User: This site sets two chemical problems at once. Several arginines crowd around it, and between them lie greasy patches and small polar side chains. A binder has to answer the positive charge and still fit closely against the rest. The target is a TetR/AcrR family transcriptional regulator from Alphaproteobacteria, possibly one domain of it, and the binder is a 92-residue minibinder.
Target sequence: MSDSLSAEPDETQPLPQAQRRERTVQKLCEATMELMLEQGFSRVTTPLVAKRAGVSRGALTHYFASREELIVYAIDDHLRRVNQRLFAFAEQIPKGGEGASEIVDYLWETMSNGLFYMTMEFLPEARINERFHEALIPVVKEFHRGLDAIWSAFAEGHGLECQRTAMLLNMTMCLIRGMIAQTITRDDPAYFREMLEEWKVALPHLLHDFEKKNGAH
Starting binder: GLQEARDEFADAMLRVLRRVDPSGEAAQAFMQAFNNAQNDSEIADILWALYAFAHRAPDDDDDDDDDDDELEELLDELDDAAIEYYEERAAQ

The two are predicted to dock like this:
């Protein structure tokens, strides 16, 4: 009886070439986003990214022809993962319930723990750097297309009108963004918790009002 | 200080460029761009382009170890100088 089941494979065993590329690019994206959040947009540099990702300088410049290319790719990768996690979360909400309270809490958690602060690092640069702005437009459009699709699927599965439900949930994201921005200069966690609870009460009624108006036609 | 860190960064760039650009044409362009850079993002872009330039041909061959050792040492020195420059910038 061999005990090969107790011997774990060596982590240094080679992966197929395509999987090694994917793993390296993922490390580069993660390092880029971490550096941007921790140290700022201008600190996404060859030596810092390579060091953080644990990859060679040559590999880094081989995969990305420019710093802008890496940053835009990393932002796109991050936003796609946010949408993937949001979709998976929305799928877990039981059919027949509204799910508004669960979605509000999930969006608050997601934006408070990174997504909002990430946009605070790259949106100011996009305002003043035309090339970066133009490169970001398709990335942001794809993110919003994905959000709309997620909200429409949620609405259909819960018996709600798709277009207006997606609008209300996108408005919820705007509200949360504004609340988190205010927390930067107002240290009052109980106040913001109360605001979220008021919105959790109101949102189901707004969703039902859309359904009643559409049903009357 | 910051000026000393910037000078060492420029010197490290030049040592790499002397190794990889025997004609001197690219070196002149890189150093002019570095001297004219107005913010840290422009310097980061220039550094990226320099690393890409240094790696253009020899990595695909994977042959001479001795030649690569000298370039790798110069690139390690450039890494250290760049990191020190950015740390001095942050302290300002």
């Amino acid at each position: 009886m061999s005990d090969s089941l107790s011997a774990e494979p060596d982590e240094t065993q080679p992966l197929p070439q395509a999987q090694r590329r994917e793993r390296t690019v993922q490390k580069l994206c993660e390092a880029t986003m971490e550096l941007m959040l921790e140290q700022g947009f201008s600190r996404v540099t060859t030596p810092l990214v390579a060091k953080r990702a644990g990859v060679s300088r040559g590999a880094l410049t081989h995969y990305f022809a420019s710093r802008e290319e890496l940053i835009v790719y990393a932002i796109d990768d991050h936003l796609r993962r946010v949408n993937q996690r949001l979709f998976a979360f929305a799928e877990q909400i039981p059919k027949g319930g509204e799910g508004a309270s669960e979605i509000v809490d999930y969006l608050w958690e997601t934006m408070s723990n990174g997504l909002f602060y990430m946009t605070m690092e790259f949106l100011p640069e996009a305002r003043i750097n035309e090339r970066f702005h133009e490169a970001l437009i398709p990335v942001v459009k794809e993110f919003h297309r994905g959000l709309d699709a997620i909200w429409s699927a949620f609405a259909e599965g819960h018996g709600l009108e798709c277009q207006r439900t997606a609008m209300l949930l996108n408005m919820t994201m705007c509200l949360i963004r504004g609340m988190i921005a205010q927390t930067i200069t107002r240290d009052d966690p109980a106040y913001f918790r109360e605001m979220l609870e008021e919105w959790k009460v109101a949102l189901p009624h707004l969703l039902h009002d859309f359904e009643k108006k559409n049903g009357a036609h | 200080g910051l000026q000393e860190a910037r000078d060492e960064f420029a010197d490290a760039m030049l040592r790499v460029l002397r190794r990889v650009d025997p004609s001197g044409e690219a070196a002149q362009a890189f150093m002019q761009a570095f001297n004219n850079a107005q913010n840290d993002s422009e310097i980061a872009d220039i550094l990226w382009a320099l690393y890409a330039f240094a790696h253009r041909a020899p990595d695909d061959d994977d042959d001479d170890d001795d030649d690569d050792d000298e370039l790798e040492e110069l690139l390690d020195e450039l890494d250290d100088a760049a990191i020190e420059y950015y740390e001095e910038r942050a302290a300002q």
What does the starting binder do here?

Advisor: It uses two helices. On helix 3, binder W48 is the large central contact, lying against target T46, L60, T61, F64, S66, R67 and L70. Around it, D45 forms a salt bridge with target R67, L47 meets P47, Y51 reaches T46 and R57, and A44 and A52 make small contacts. On helix 4, E72, D76 and D79 all form salt bridges with target R57, while I83 covers P47 and L48, and Y86 sits by R43 and T45. All of this, structures and effects on binding alike, is computed and not measured, so only experiments could confirm it.

User: The first step is E72D/L75R, on helix 4. E72 pairs with target R57, and L75 rests against the same arginine. What happens?

Advisor: The pair is computed to be unfavorable, so the starting design remains the incumbent. The model no longer places either new side chain with confidence, so the old contacts with R57 can't be counted on. A likely reason is charge: R75 brings a positive group towards an arginine. D72 keeps its negative charge but is shorter, and the step can't say how much each mutation contributes.

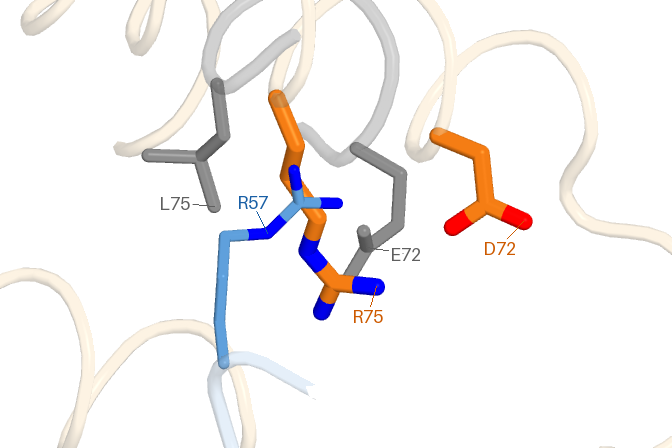
E72D/L75R beside target R57, with the old side chains in gray, the new ones in orange and the target in blue. Only one of the repeated predictions is pictured each time, with dashes for its possible hydrogen bonds; only those that persist from model to model count as bonds in the text.

User: Next is S41N/Y86F. S41 is on helix 3, at the edge of target F41, S42 and R67. Y86 is on helix 4, against R43 and T45, with its backbone hydrogen-bonded to R43. How does this pair do?

Advisor: Predicted affinity is higher, and S41N/Y86F becomes the incumbent. N41 settles against target F41 and S42 and hydrogen-bonds to R67 and E125, where serine made only marginal contact. F86 still covers R43 and T45, though the backbone hydrogen bond to R43 is no longer seen. Asparagine's longer polar side chain may help by reaching further, but the mutations came together, so the predicted gain belongs to the pair.

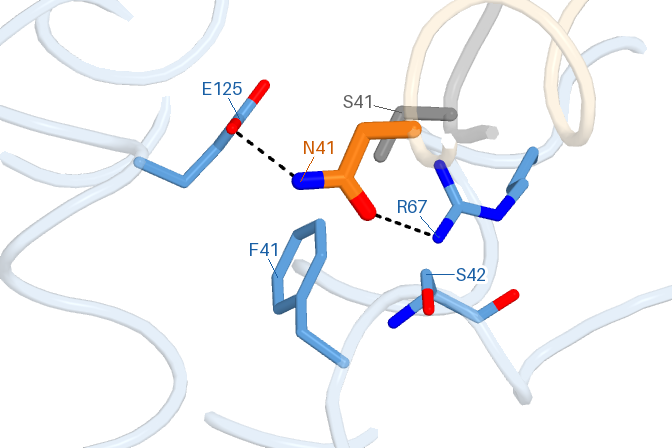
S41N beside target F41, S42, R67 and E125.

User: Now W48F, in the middle of helix 3. Tryptophan touches T46, L60, S66, R67 and L70, and its side chain hydrogen-bonds to the backbone of F64. What does phenylalanine do there?

Advisor: It is expected to enhance affinity, and W48F joins the incumbent. F48 gives up the hydrogen bond and the contacts with T46 and L70, but it lies against L60, T61, F64, S66 and R67. The smaller ring perhaps fits this pocket more closely while remaining aromatic.

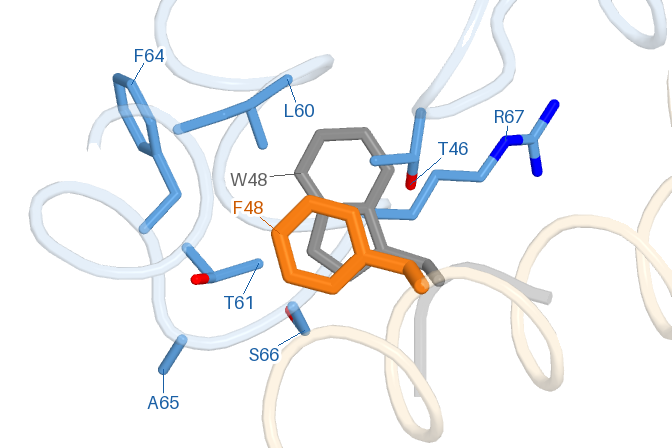
W48F among target T46, L60, T61, F64, A65, S66 and R67.

User: The next step is N41Q/A52I, both on helix 3. N41 has the polar contacts we just met, and A52 touches target T61. Does the extra length and bulk matter?

Advisor: It matters a great deal: predicted affinity is much lower, and the incumbent stands. Q41 keeps F41 and S42 but loses its hydrogen bonds to R67 and E125. I52 keeps T61 and adds A65, so more contact at that position doesn't rescue the design. Either larger side chain may fit poorly, and this step can't tell them apart.

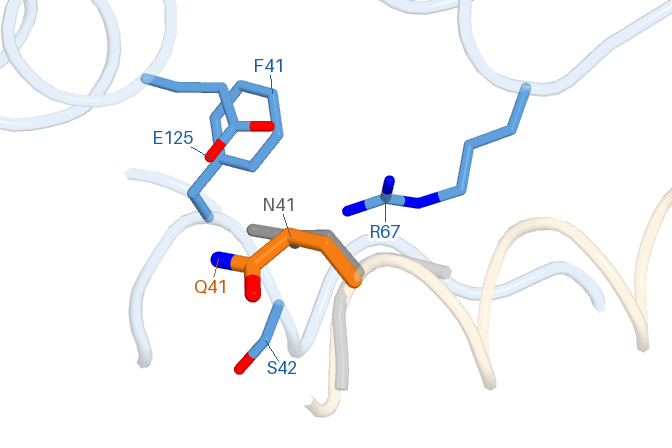
N41Q beside target F41, S42, R67 and E125.

User: Then A44L/F48M. A44 is a small residue against target R67, and F48 is the new central ring. How does this one come out?

Advisor: The pair is computed to be strongly unfavorable and is dropped. L44 gains T45, and M48 gains T46 but loses F64 and R67. The neighbors shift too: D45 trades its salt bridge with R67 for one with target R131, N41 loses F41, and Y51 swaps T46 for T61. Replacing a flat ring with a flexible chain may be part of the cost, but so may the bulk at 44.

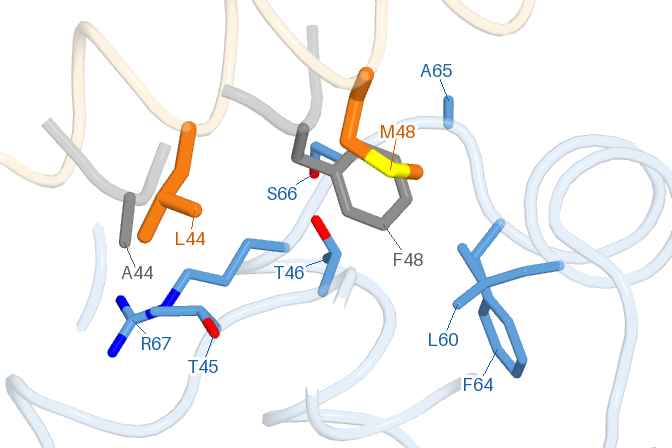
A44L/F48M beside target T45, T46, L60, F64, A65, S66 and R67.

User: Step six is A44G/D79K. This removes the small side chain at 44 and reverses the charge at 79, where aspartate pairs with target R57 and also touches P47. What is predicted?

Advisor: A large drop in affinity, so the incumbent is unchanged. Neither new residue is placed with confidence. Charge offers a plain explanation, since lysine would repel R57 where aspartate attracts it. Glycine's share remains unknown.

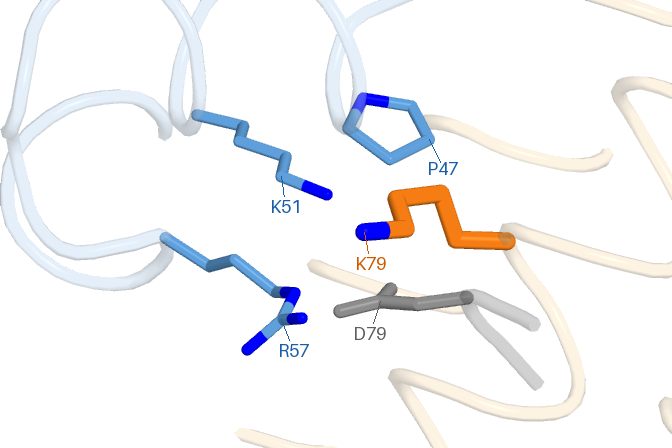
D79K beside target P47, K51 and R57.

User: Now F48I alone. It keeps a greasy side chain at the center of helix 3 but removes the ring. Is that enough?

Advisor: No, it is expected to reduce affinity greatly, and F48 stays. I48 still touches L60, T61 and S66 and adds T46 and A65, but it loses F64 and R67. Nearby, D45 exchanges its salt bridge with R67 for a hydrogen bond to that residue's backbone, and N41 loses F41 and E125. Since greasiness is kept, the missing aromatic ring is the likelier problem.

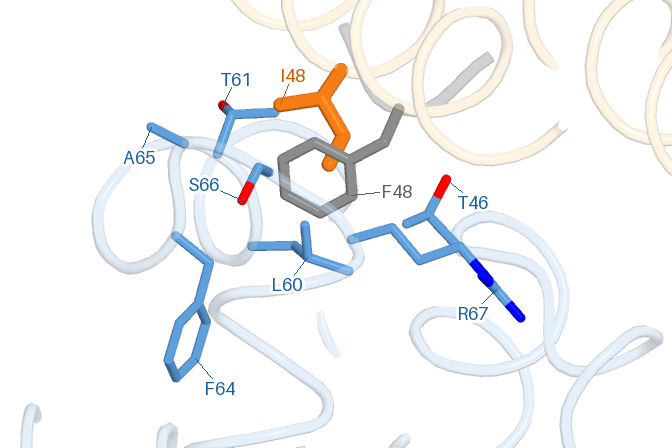
F48I among target T46, L60, T61, F64, A65, S66 and R67.

User: What about A44I, with nothing else changed? It puts a branched side chain where alanine meets target R67.

Advisor: This is computed to be strongly unfavorable, so alanine is retained. I44 keeps R67 and gains T45, and F48 picks up T46. In exchange, D45 loses its salt bridge with R67, and N41 loses F41. The added bulk probably disturbs its neighbors more than its own new contact repays.

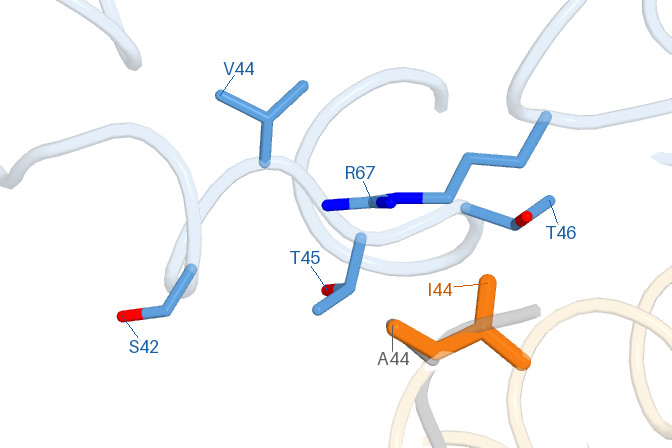
A44I beside target S42, V44, T45, T46 and R67.

User: Next, Q32R, on helix 2. It swaps a neutral polar residue for a positive one. What does that do?

Advisor: Very little: predicted affinity is essentially unchanged, and the incumbent keeps Q32. Neither side chain has a steady contact with the target, which fits a charge change that makes little difference here.

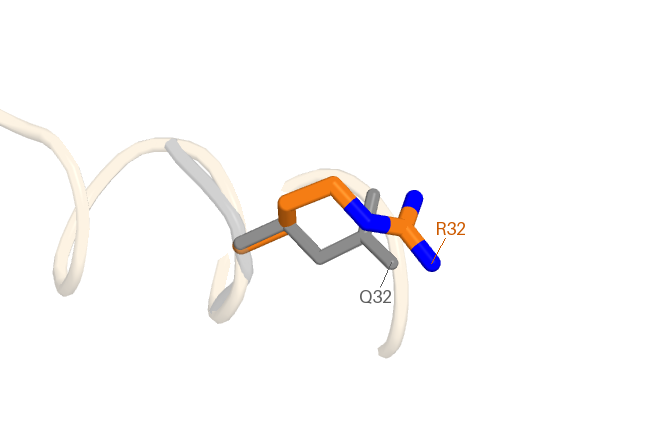
Q32R, with no target residue close enough to be drawn.

User: Back on helix 4, D79Y puts a large aromatic residue where aspartate meets P47 and R57. Could a ring serve instead of the charge?

Advisor: Not according to the prediction, which puts affinity far lower, so D79 remains. The model has no confident placement for Y79, and the salt bridge with R57 can't be formed by a neutral side chain. Loss of the negative charge is the simplest explanation.

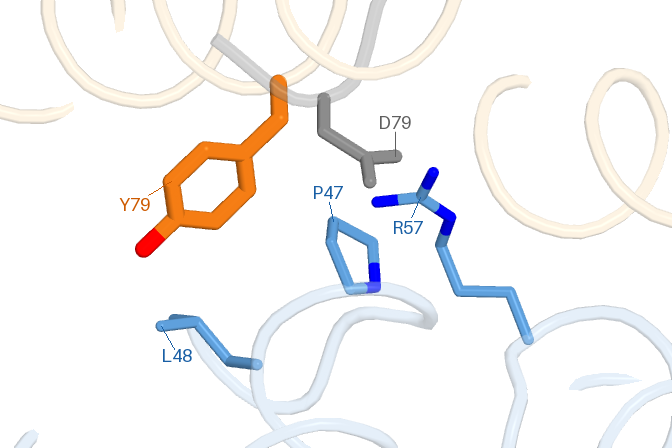
D79Y beside target P47, L48 and R57.

User: D60E comes next, in a loop. The charge is the same and the side chain is slightly longer. What changes?

Advisor: Practically nothing; it is computed to be neutral, and D60 is kept. Neither residue has a steady contact with the target, and such a conservative change gives little reason to expect an effect.

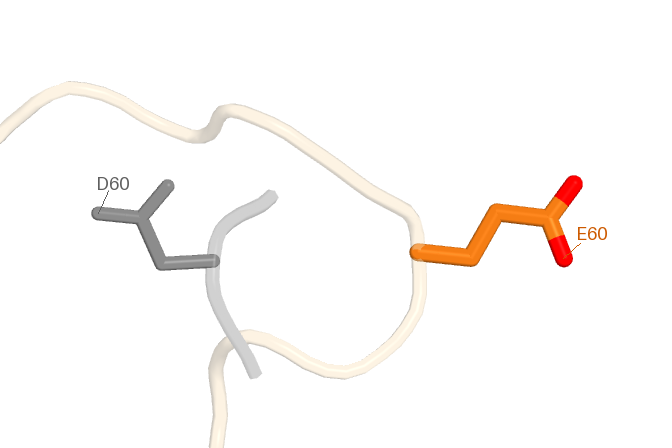
D60E, with the old binder laid onto the new pose and no target residue close enough to be drawn.

User: Now D40F/D79E. D40, on helix 3, makes only slight contact with target S42. At 79, the negative charge stays but the side chain grows. How does the pair fare?

Advisor: Predicted affinity is far lower, and the pair is rejected. F40 does settle against S42, and E79 keeps both P47 and the salt bridge with R57. Yet E79 no longer lies along R57, L75 loses that arginine, and I83 loses P47. The longer acid may disturb the fit of helix 4, but F40 could equally be to blame.

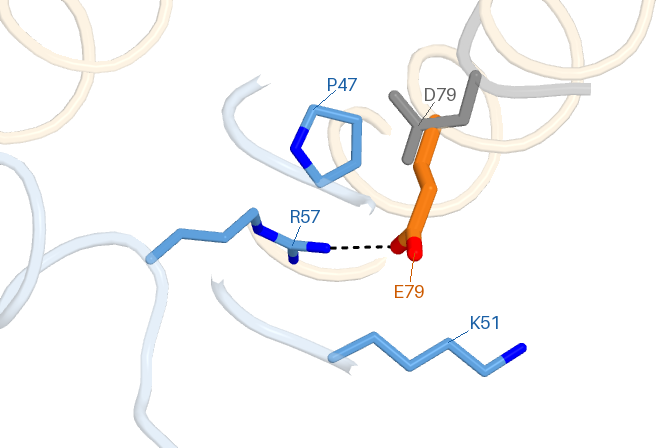
D79E beside target P47, K51 and R57.

User: N41S returns position 41 to the starting residue, now alongside F48 and F86. How does serine compare with asparagine here?

Advisor: The two come out about level in predicted affinity, and the incumbent keeps N41. S41 retains F41 and the backbone hydrogen bond to R67, but gives up S42 and the side-chain hydrogen bonds to R67 and E125. Those polar contacts probably add little on balance. That leaves room for Y86F to have supplied much of the earlier predicted gain, though it was never tested alone.

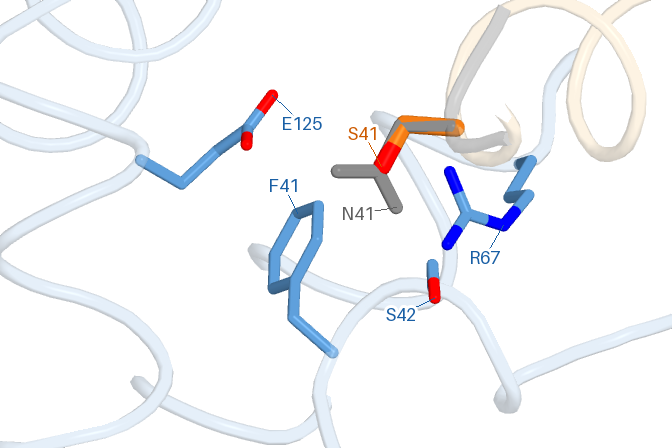
N41S beside target F41, S42, R67 and E125.

User: A52M is next, replacing the alanine that touches T61 with a long, flexible side chain. Better or worse?

Advisor: It is computed to be unfavorable, though less severely than several others, and A52 stays. M52 keeps T61 and reaches A65, the same gain seen with isoleucine. Greater bulk may simply cost more in fit than the extra contact returns.

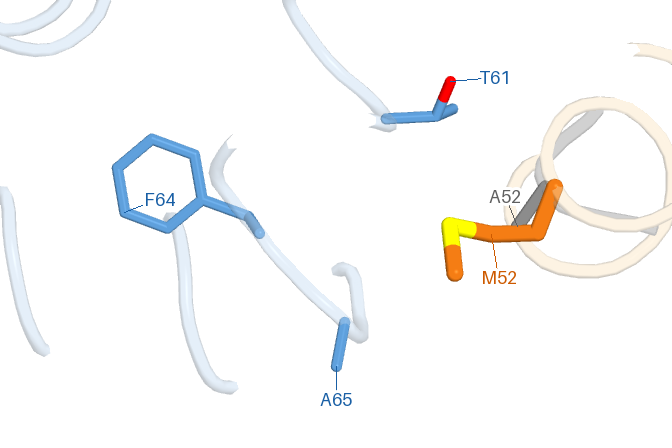
A52M beside target T61, F64 and A65.

User: And D79L? Leucine is about as greasy as nearby P47 and L48 on the target, but it has no charge.

Advisor: It is expected to reduce affinity sharply, so aspartate holds its place. L79 has no confident placement, and it can't pair with R57. As with tyrosine, losing the charge is the likely cause.

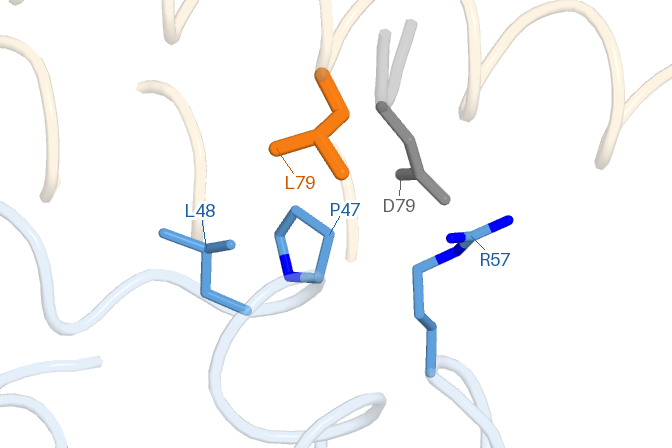
D79L beside target P47, L48 and R57.

User: Then L50V, on helix 3. Leucine has no steady contact with the target, and valine is smaller and branched. What is the effect?

Advisor: Predicted affinity is higher, and L50V is carried forward. The contacts don't explain it, because V50 doesn't steadily touch the target either. An effect on packing within the binder is possible, but that is only a guess.

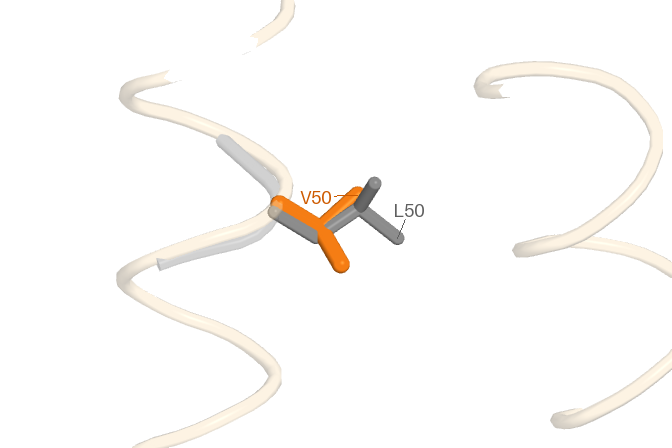
L50V, with no target residue close enough to be drawn.

User: So which design stands at the end?

Advisor: The one carrying S41N, Y86F, W48F and L50V, whose predicted affinity is far higher than the starting design's. In its confident modelled interface, F48 fills the center, D45 pairs with target R67, and E72, D76 and D79 pair with R57.
Final binder: GLQEARDEFADAMLRVLRRVDPSGEAAQAFMQAFNNAQNDNEIADILFAVYAFAHRAPDDDDDDDDDDDELEELLDELDDAAIEYFEERAAQ

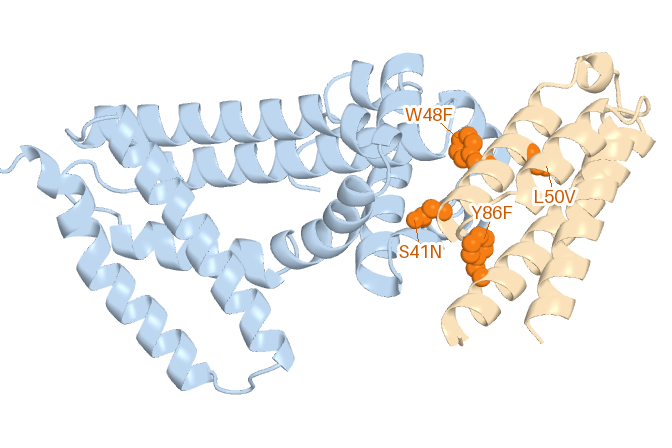
The whole final complex, with the target in pale blue, the binder in pale orange and the side chains changed from the start as orange spheres.

User: What, then, does this target want from a binder?

Advisor: The predictions favor acid facing target R57, above all an aspartate at binder position 79. Lysine, tyrosine and leucine there all accompany large predicted losses, although lysine was tested only alongside A44G. Glutamate also did badly, but only together with D40F, so its own effect is open. E72 and D76 pair with R57 too; D76 was never varied, and E72 only with L75R.

At position 48, the predictions favor an aromatic side chain, with phenylalanine ahead of tryptophan. Isoleucine is computed to be much worse there on its own, as is methionine alongside A44L. Positions 44 and 52 appear to call for a small residue: isoleucine at 44 and methionine at 52 each lower predicted affinity alone, even while gaining a contact. Alanine is the safe choice at both.

Position 41 accepts asparagine or serine about equally, while glutamine is in doubt because it was tried only with A52I. Phenylalanine at 86 came in with a favorable pair, so its own value is likely but unproven. Away from the interface, Q32R and D60E change little, yet L50V is predicted to help, so a residue that doesn't touch the target can still matter. What to avoid is positive or neutral side chains at 79, bulk at 44 and 52, and the assumption that more contacts bring higher predicted affinity.